# Nanobody replacements against an HTH LytTR-type domain

A strand-borne phenylalanine, flanked by a valine and a second phenylalanine, marks this site on the HTH LytTR-type domain-containing protein of Filimonas zeae. All structures and binding effects described here are computed, and none is measured.

Target: MLIEGGKIYSTVITTTESILIRKPLTQLHQTVGYVQFCRVHTAYVVSLDHIVFFTAELINLGSREVPIGRTYREAFYKRITFLGE

Starting nanobody: EVQLVESGGGLVQPGGSLRLSCAASGFSVSDYSIAWFRQAPGKEREGVSGINTGFRLTYYADSVKGRFTISSDNAKNTVYLQMNSLRPEDTAVYYCARLRVRGFSRGREEAYDYWGKGTLVTVSS

A model of the two together, with the target as the first chain:
Amino acid sequence: MLIEGGKIYSTVITTTESILIRKPLTQLHQTVGYVQFCRVHTAYVVSLDHIVFFTAELINLGSREVPIGRTYREAFYKRITFLGE
Amino acid sequence: EVQLVESGGGLVQPGGSLRLSCAASGFSVSDYSIAWFRQAPGKEREGVSGINTGFRLTYYADSVKGRFTISSDNAKNTVYLQMNSLRPEDTAVYYCARLRVRGFSRGREEAYDYWGKGTLVTVSS
Repeated sequence: MLIEGGKIYSTVITTTESILIRKPLTQLHQTVGYVQFCRVHTAYVVSLDHIVFFTAELINLGSREVPIGRTYREAFYKRITFLGE
Repeated sequence: EVQLVESGGGLVQPGGSLRLSCAASGFSVSDYSIAWFRQAPGKEREGVSGINTGFRLTYYADSVKGRFTISSDNAKNTVYLQMNSLRPEDTAVYYCARLRVRGFSRGREEAYDYWGKGTLVTVSS
């Protein structure tokens, strides 16, 4: 699962559908639980449970890839290390 | 040619320890993530632990945290799994595997493209 968003709208992208929501990405991220979601880019929040692999620049979610923003990388790596703790 | 060879398996009593080795050839373990998986009879193969020294990342499955430690000796091109406080439910064939990209994964089996043949660990009184 992936959330792609901007200033007004966000799109929740699952394996089967895309759902448009009239909320900014930051607000939508705050509404869903932080345990399974991580902001990785100005435009993207990813579900940690759906990550297949990542490189220094990209996260692979299976059928989708999203970039890792430079300012989000350290927090993302910390979440990956603590997953399931 | 990329190869991974596991060793160090054997029979051990509950509460005992074993150290598994994954000797790699054809690539440098400093460049790729290496992970340990295990498969008990009649069960699906599951991720146990992984390491990427370049990313400075490790992971452990919940069932082994605090008991198992993954490490790497880049000079010997070998990854180790130190298994302490072993339990009967740790009985399985243990495999090491290499991630198919220069990156990291928390044990998603489809992300790995080279696998060893496995080494058997039996924990029994």

Numbering is sequential along each chain, not by an antibody scheme. Each step replaces binder residues in the reference, the best design so far.

## Step 1: p.Leu99Ala

Leu99 in CDR3 rests against target Phe53. The sequence containing p.Leu99Ala is predicted to bind much more loosely. No reliable pose emerges; a methyl group is probably too short to cover the ring.

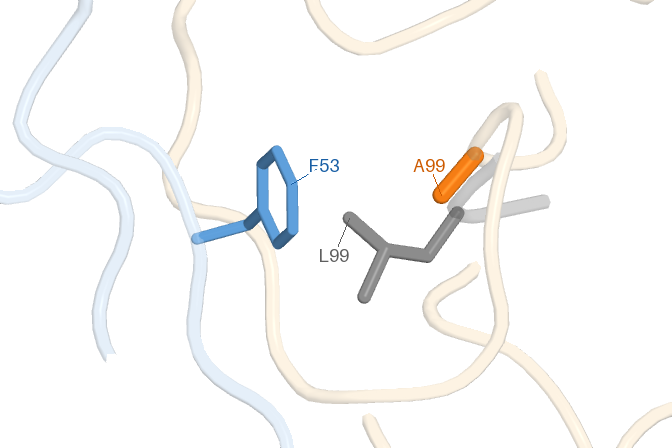
p.Leu99Ala beside target Phe53, with the old side chain gray, the new one orange and the target blue. Here and below, any dashes link polar atoms that lie close in one sampled model; the description keeps to bonds found in a majority of the models.

## Step 2: p.Arg106Leu

Arg106 in CDR3 lies against target Ile80 and Leu83 and hydrogen-bonds to their backbones. As a result of p.Arg106Leu, predicted affinity increases, and the variant becomes the reference.

Leucine keeps both packing partners without the hydrogen bonds, suggesting that this helical patch prefers a compact hydrophobe. Binder Leu57 also gains target Ile80 and Thr81, and binder Tyr59 reaches target Gly84, while binder Arg100 leaves target Phe53.

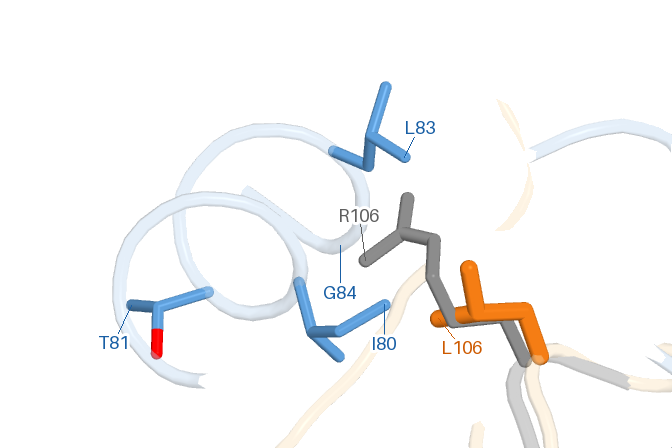
p.Arg106Leu with target Ile80, Thr81, Leu83 and Gly84.

## Step 3: p.Leu99Gln + p.Arg108Lys

Leu99 now only grazes target Phe53. Arg108, also in CDR3, contacts target Val52 and hydrogen-bonds to the backbones of Asp49 and Ile51. With the reference as the baseline, this pair lowers predicted affinity.

Gln99 brushes target Phe53 and Phe54, and Lys108 keeps its contacts except the Ile51 bond. Either that loss or an amide beside aromatic rings could be responsible.

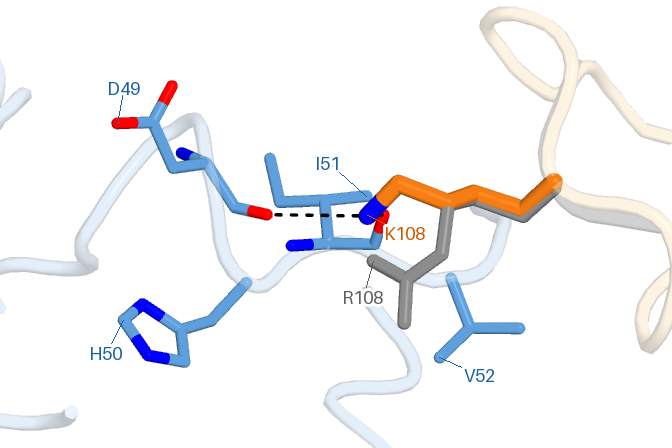
p.Arg108Lys with target Asp49, His50, Ile51 and Val52.

## Step 4: p.Arg102Trp

Arg102 in CDR3 makes only glancing contact with target Thr55. The p.Arg102Trp variant is predicted to lose much of its affinity. The complex cannot be modelled with confidence, and so marginal an original contact does not explain why.

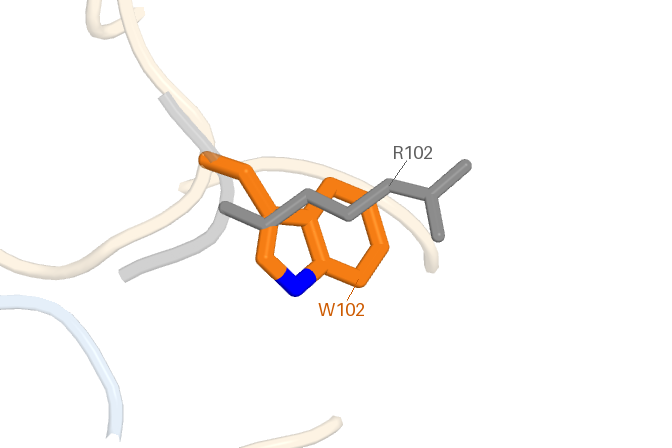
p.Arg102Trp, with no target residue near enough to draw.

## Step 5: p.Leu99Tyr + p.Leu106Arg

Leu99 skims target Phe53, while Leu106 sits against target Ile80 and Leu83. Under this pair, computed affinity moves sharply downward, leaving no dependable pose. Arginine undoes the gain of step 2, but the starting design docks with it, so crowding by tyrosine may contribute as well.

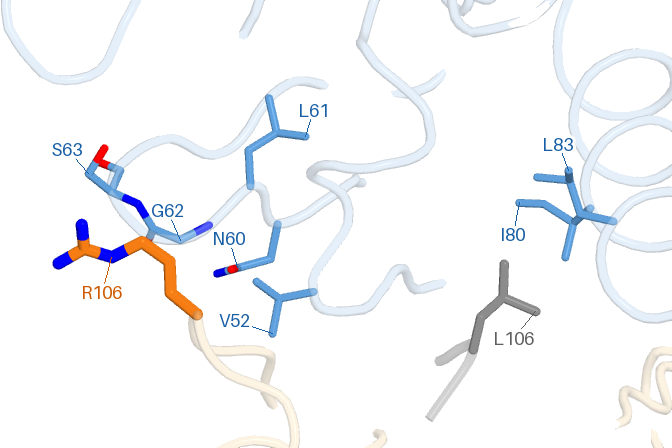
p.Leu106Arg laid onto the earlier pose, near target Val52, Ile80 and Leu83.

## Step 6: p.Leu106Tyr

Leu106 covers target Ile80 and Leu83. The sequence containing p.Leu106Tyr is predicted to bind more loosely.

Tyrosine retains both partners, adds target Gly84 and hydrogen-bonds to the Ile80 backbone. However, binder Phe55 loses target Tyr77, binder Tyr59 loses target Gly84, and the backbone hydrogen bond from binder Tyr60 to that glycine disappears. The larger ring may wedge these surfaces apart.

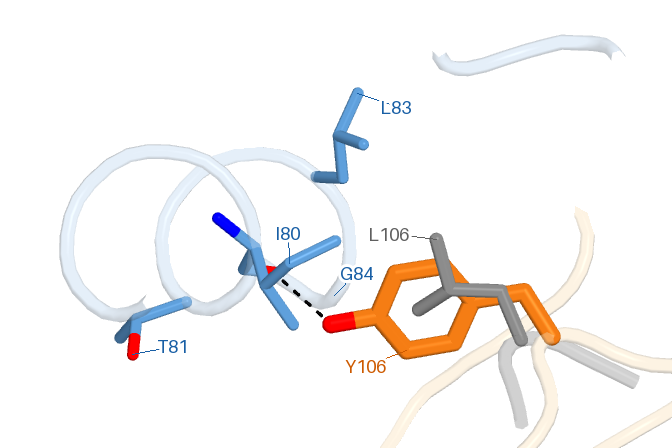
p.Leu106Tyr with target Ile80, Thr81, Leu83 and Gly84.

## Step 7: p.Phe55Trp + p.Arg108Lys

Phe55 in CDR2 contacts target Phe54, Thr55, Ala56 and Tyr77; Arg108 engages target Asp49, Ile51 and Val52. As a result of this pair, predicted affinity roughly holds, and the reference stays.

Both new residues reproduce the old contacts, including the Ile51 hydrogen bond, although binder Leu57 loses target Thr81. Lysine thus appears able to stand in for arginine, which casts more suspicion on Gln99 in step 3.

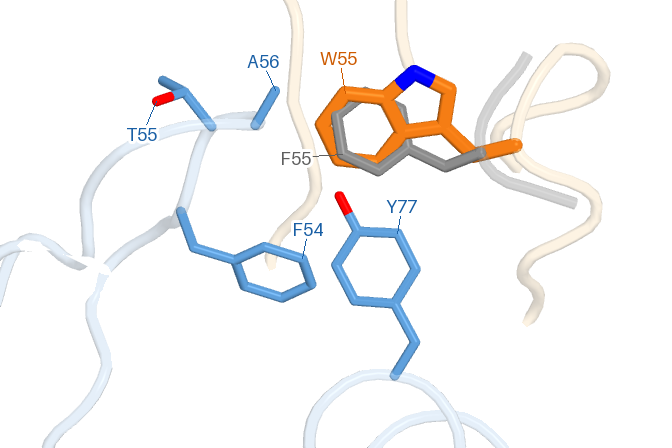
p.Phe55Trp with target Phe54, Thr55, Ala56 and Tyr77.

## Step 8: p.Gly103Tyr + p.Phe104Trp

In CDR3, Gly103 lightly touches target Phe54 and Thr55. Phe104 lies against target Phe54 and Ile80 and forms a backbone-to-backbone hydrogen bond with the former. With the reference as the baseline, this pair greatly lowers predicted affinity.

No credible pose results. The added bulk may obstruct backbone pairing with the strand, though neither replacement can be singled out.

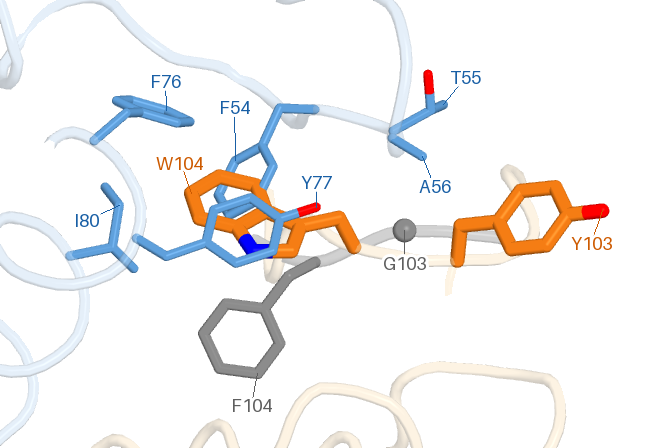
p.Gly103Tyr + p.Phe104Trp laid onto the earlier pose, near target Phe54, Thr55, Tyr77 and Ile80.

## Step 9: p.Phe55Leu

Binder Phe55 spans target Phe54, Thr55, Ala56 and Tyr77. The p.Phe55Leu variant approximately keeps its predicted affinity and is not carried forward. Leucine retains just a faint contact with Tyr77, so the ring's broad packing seems to contribute little.

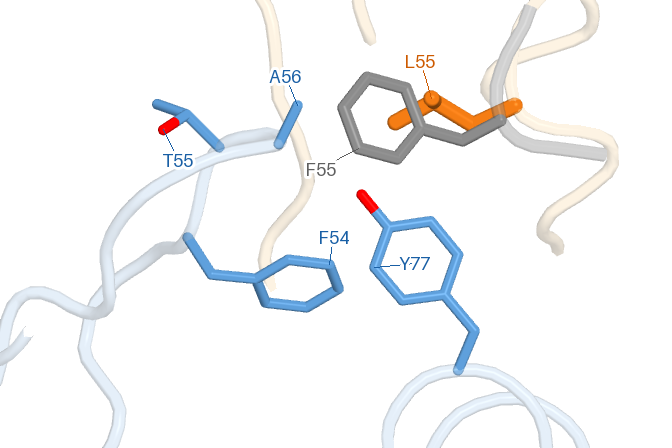
p.Phe55Leu with target Phe54, Thr55, Ala56 and Tyr77.

## Step 10: p.Arg102Gly + p.Leu106Gln

Arg102 grazes target Thr55, and Leu106 contacts target Ile80 and Leu83. Under this pair, modelled affinity moves far downward, and the binder's placement becomes uncertain. Glycine could loosen the loop, and glutamine brings polarity to a hydrophobic patch; their effects are not separated.

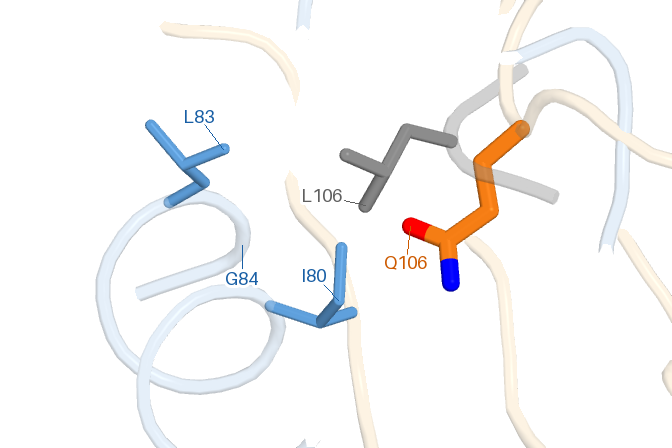
p.Leu106Gln laid onto the earlier pose, with target Ile80, Leu83 and Gly84.

## Step 11: p.Ser105Asp

Ser105 in CDR3 hydrogen-bonds to the backbone of target Val52 and nestles against Phe53. The sequence containing p.Ser105Asp is predicted to bind far more loosely, with no trustworthy pose. Aspartate lacks serine's hydroxyl donor and would probably bury a charge against the strand.

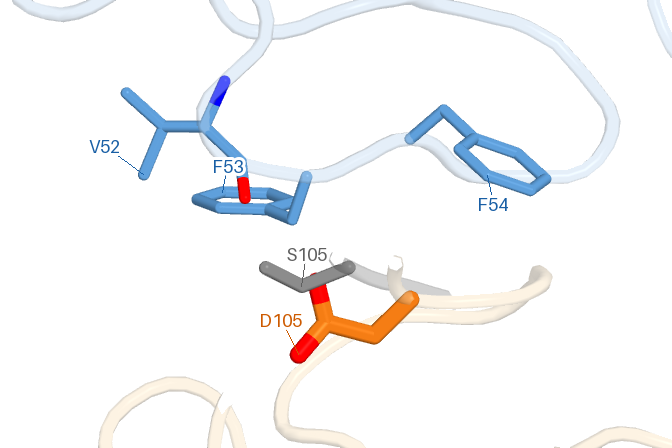
p.Ser105Asp with target Val52, Phe53 and Phe54.

## Step 12: p.Arg102Tyr

Arg102 scarcely reaches target Thr55. As a result of p.Arg102Tyr, predicted affinity decreases steeply, and docking is unreliable. Together with step 4, this suggests that large rings are poorly accommodated here, although the contacts do not show how.

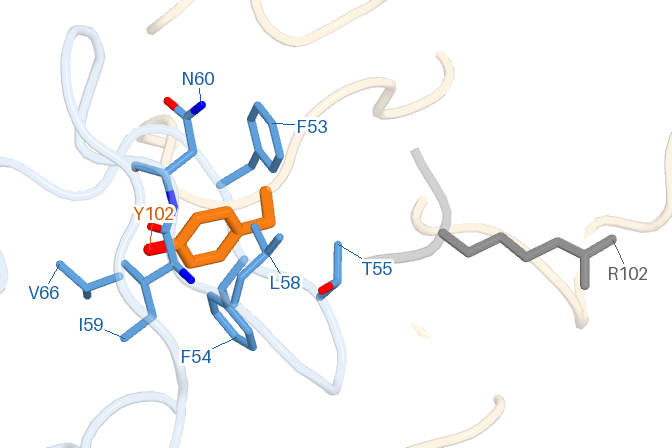
p.Arg102Tyr laid onto the earlier pose, near target Phe53, Phe54, Thr55 and Asn60.

## Step 13: p.Arg108Phe

Arg108 bonds to the backbones of target Asp49 and Ile51 and leans on Val52. With the reference as the baseline, p.Arg108Phe markedly lowers predicted affinity. No convincing pose remains, plausibly because a phenyl ring cannot donate the hydrogen bonds that arginine and lysine supply.

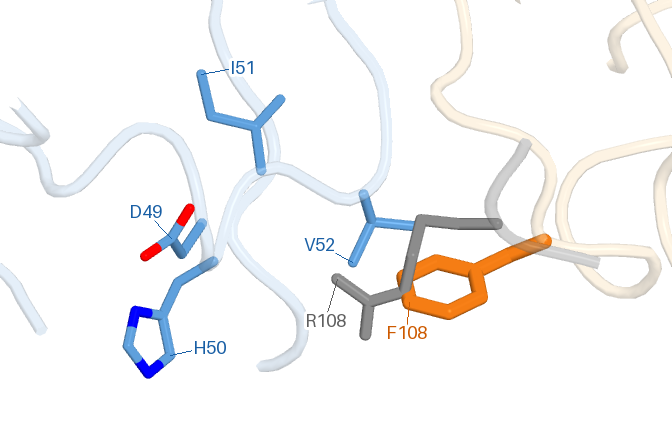
p.Arg108Phe with target Asp49, His50, Ile51 and Val52.

## Step 14: p.Leu106Ser + p.Ala111Leu

Leu106 meets target Ile80 and Leu83, and Ala111 in CDR3 abuts target Phe53. The doubly replaced variant is predicted to lose a great deal of affinity.

The pose shifts: Ser106 and binder Phe104 contact target Phe82, and Leu111 meets target Val52. Binder Leu57 loses target Thr81, while binder Tyr59 and Tyr60 both lose target Gly84. Shrinking one side chain and enlarging the other may together unseat the loop.

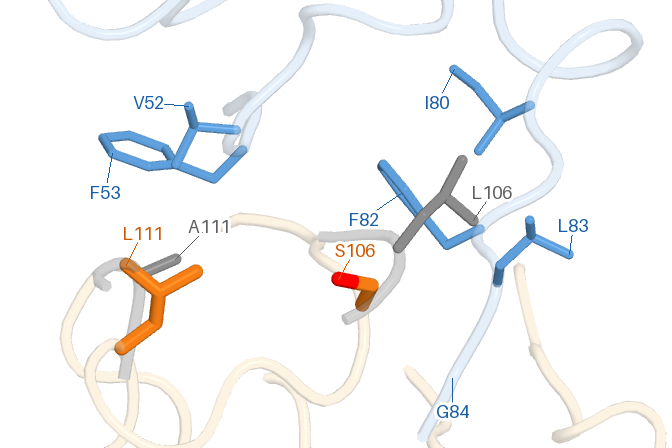
p.Leu106Ser + p.Ala111Leu with target Val52, Phe53, Ile80, Phe82, Leu83 and Gly84.

## Step 15: p.Leu57Phe + p.Arg102Gln

Leu57 in CDR2 contacts target Phe54, Ile80 and Thr81, while Arg102 brushes target Thr55. Under this pair, predicted affinity moves upward, and the variant becomes the reference.

Phe57 keeps Phe54 and Ile80 and exchanges Thr81 for Tyr77; binder Phe104 loses target Ile80. Gln102 still only skims Thr55. Aromatic packing by Phe57 is a plausible explanation, but glutamine may contribute, since neither is tested alone.

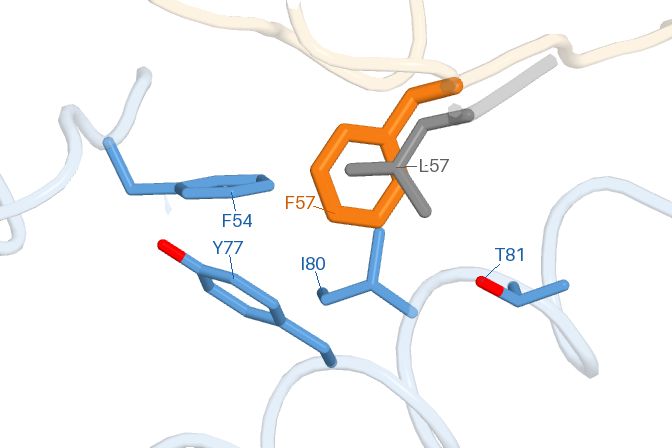
p.Leu57Phe with target Phe54, Tyr77, Ile80 and Thr81.

## Step 16: p.Gly103Asn

Gly103 lies in faint contact with target Phe54 and Thr55. The sequence containing p.Gly103Asn is predicted to bind much more loosely and yields no reliable pose. Consistent with step 8, the loop may need glycine's small size or backbone freedom here.

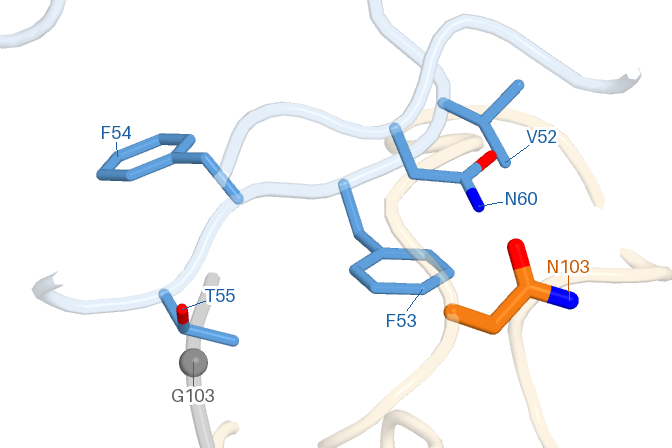
p.Gly103Asn laid onto the earlier pose, near target Phe53, Phe54, Thr55 and Asn60.

## The resulting design

The best design carries p.Leu57Phe + p.Arg102Gln + p.Arg106Leu. Its interface is modelled with confidence, and its predicted affinity far exceeds that of the starting nanobody.

Final nanobody: EVQLVESGGGLVQPGGSLRLSCAASGFSVSDYSIAWFRQAPGKEREGVSGINTGFRFTYYADSVKGRFTISSDNAKNTVYLQMNSLRPEDTAVYYCARLRVQGFSLGREEAYDYWGKGTLVTVSS

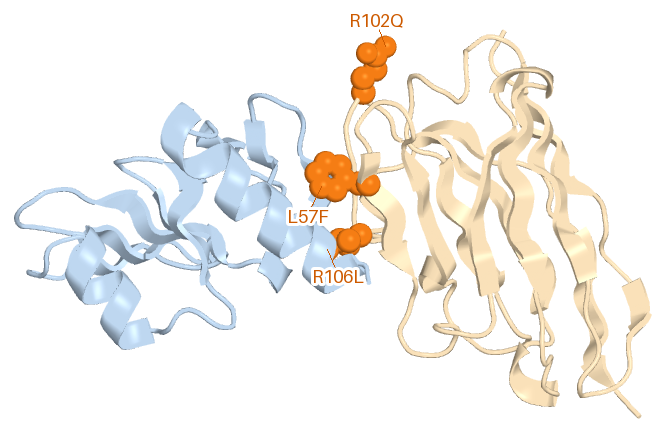
The final complex, with the target pale blue, the binder pale orange and side chains differing from the start as orange spheres.

## What the target wants

The predictions favor a CDR3 fitted closely to the target's Val52–Phe54 strand. On the binder, this means leucine at 99, glycine at 103, a small hydrogen-bond donor at 105 and backbone pairing by Phe104. Position 108 suits a long, basic donor directed at the backbones of target Asp49 and Ile51.

At target Ile80 and Leu83, the predictions prefer leucine at binder position 106 to arginine or tyrosine, despite their hydrogen bonds. They also favor binder Phe57, against target Phe54, Tyr77 and Ile80, in combination with Gln102. Binder Tyr59 and Tyr60 appear worth keeping against target Gly84, whereas binder position 55 is permissive.

The binder replacements to avoid, on these predictions, are alanine at 99, large rings at 102, added bulk at 103, aspartate at 105 and phenylalanine at 108.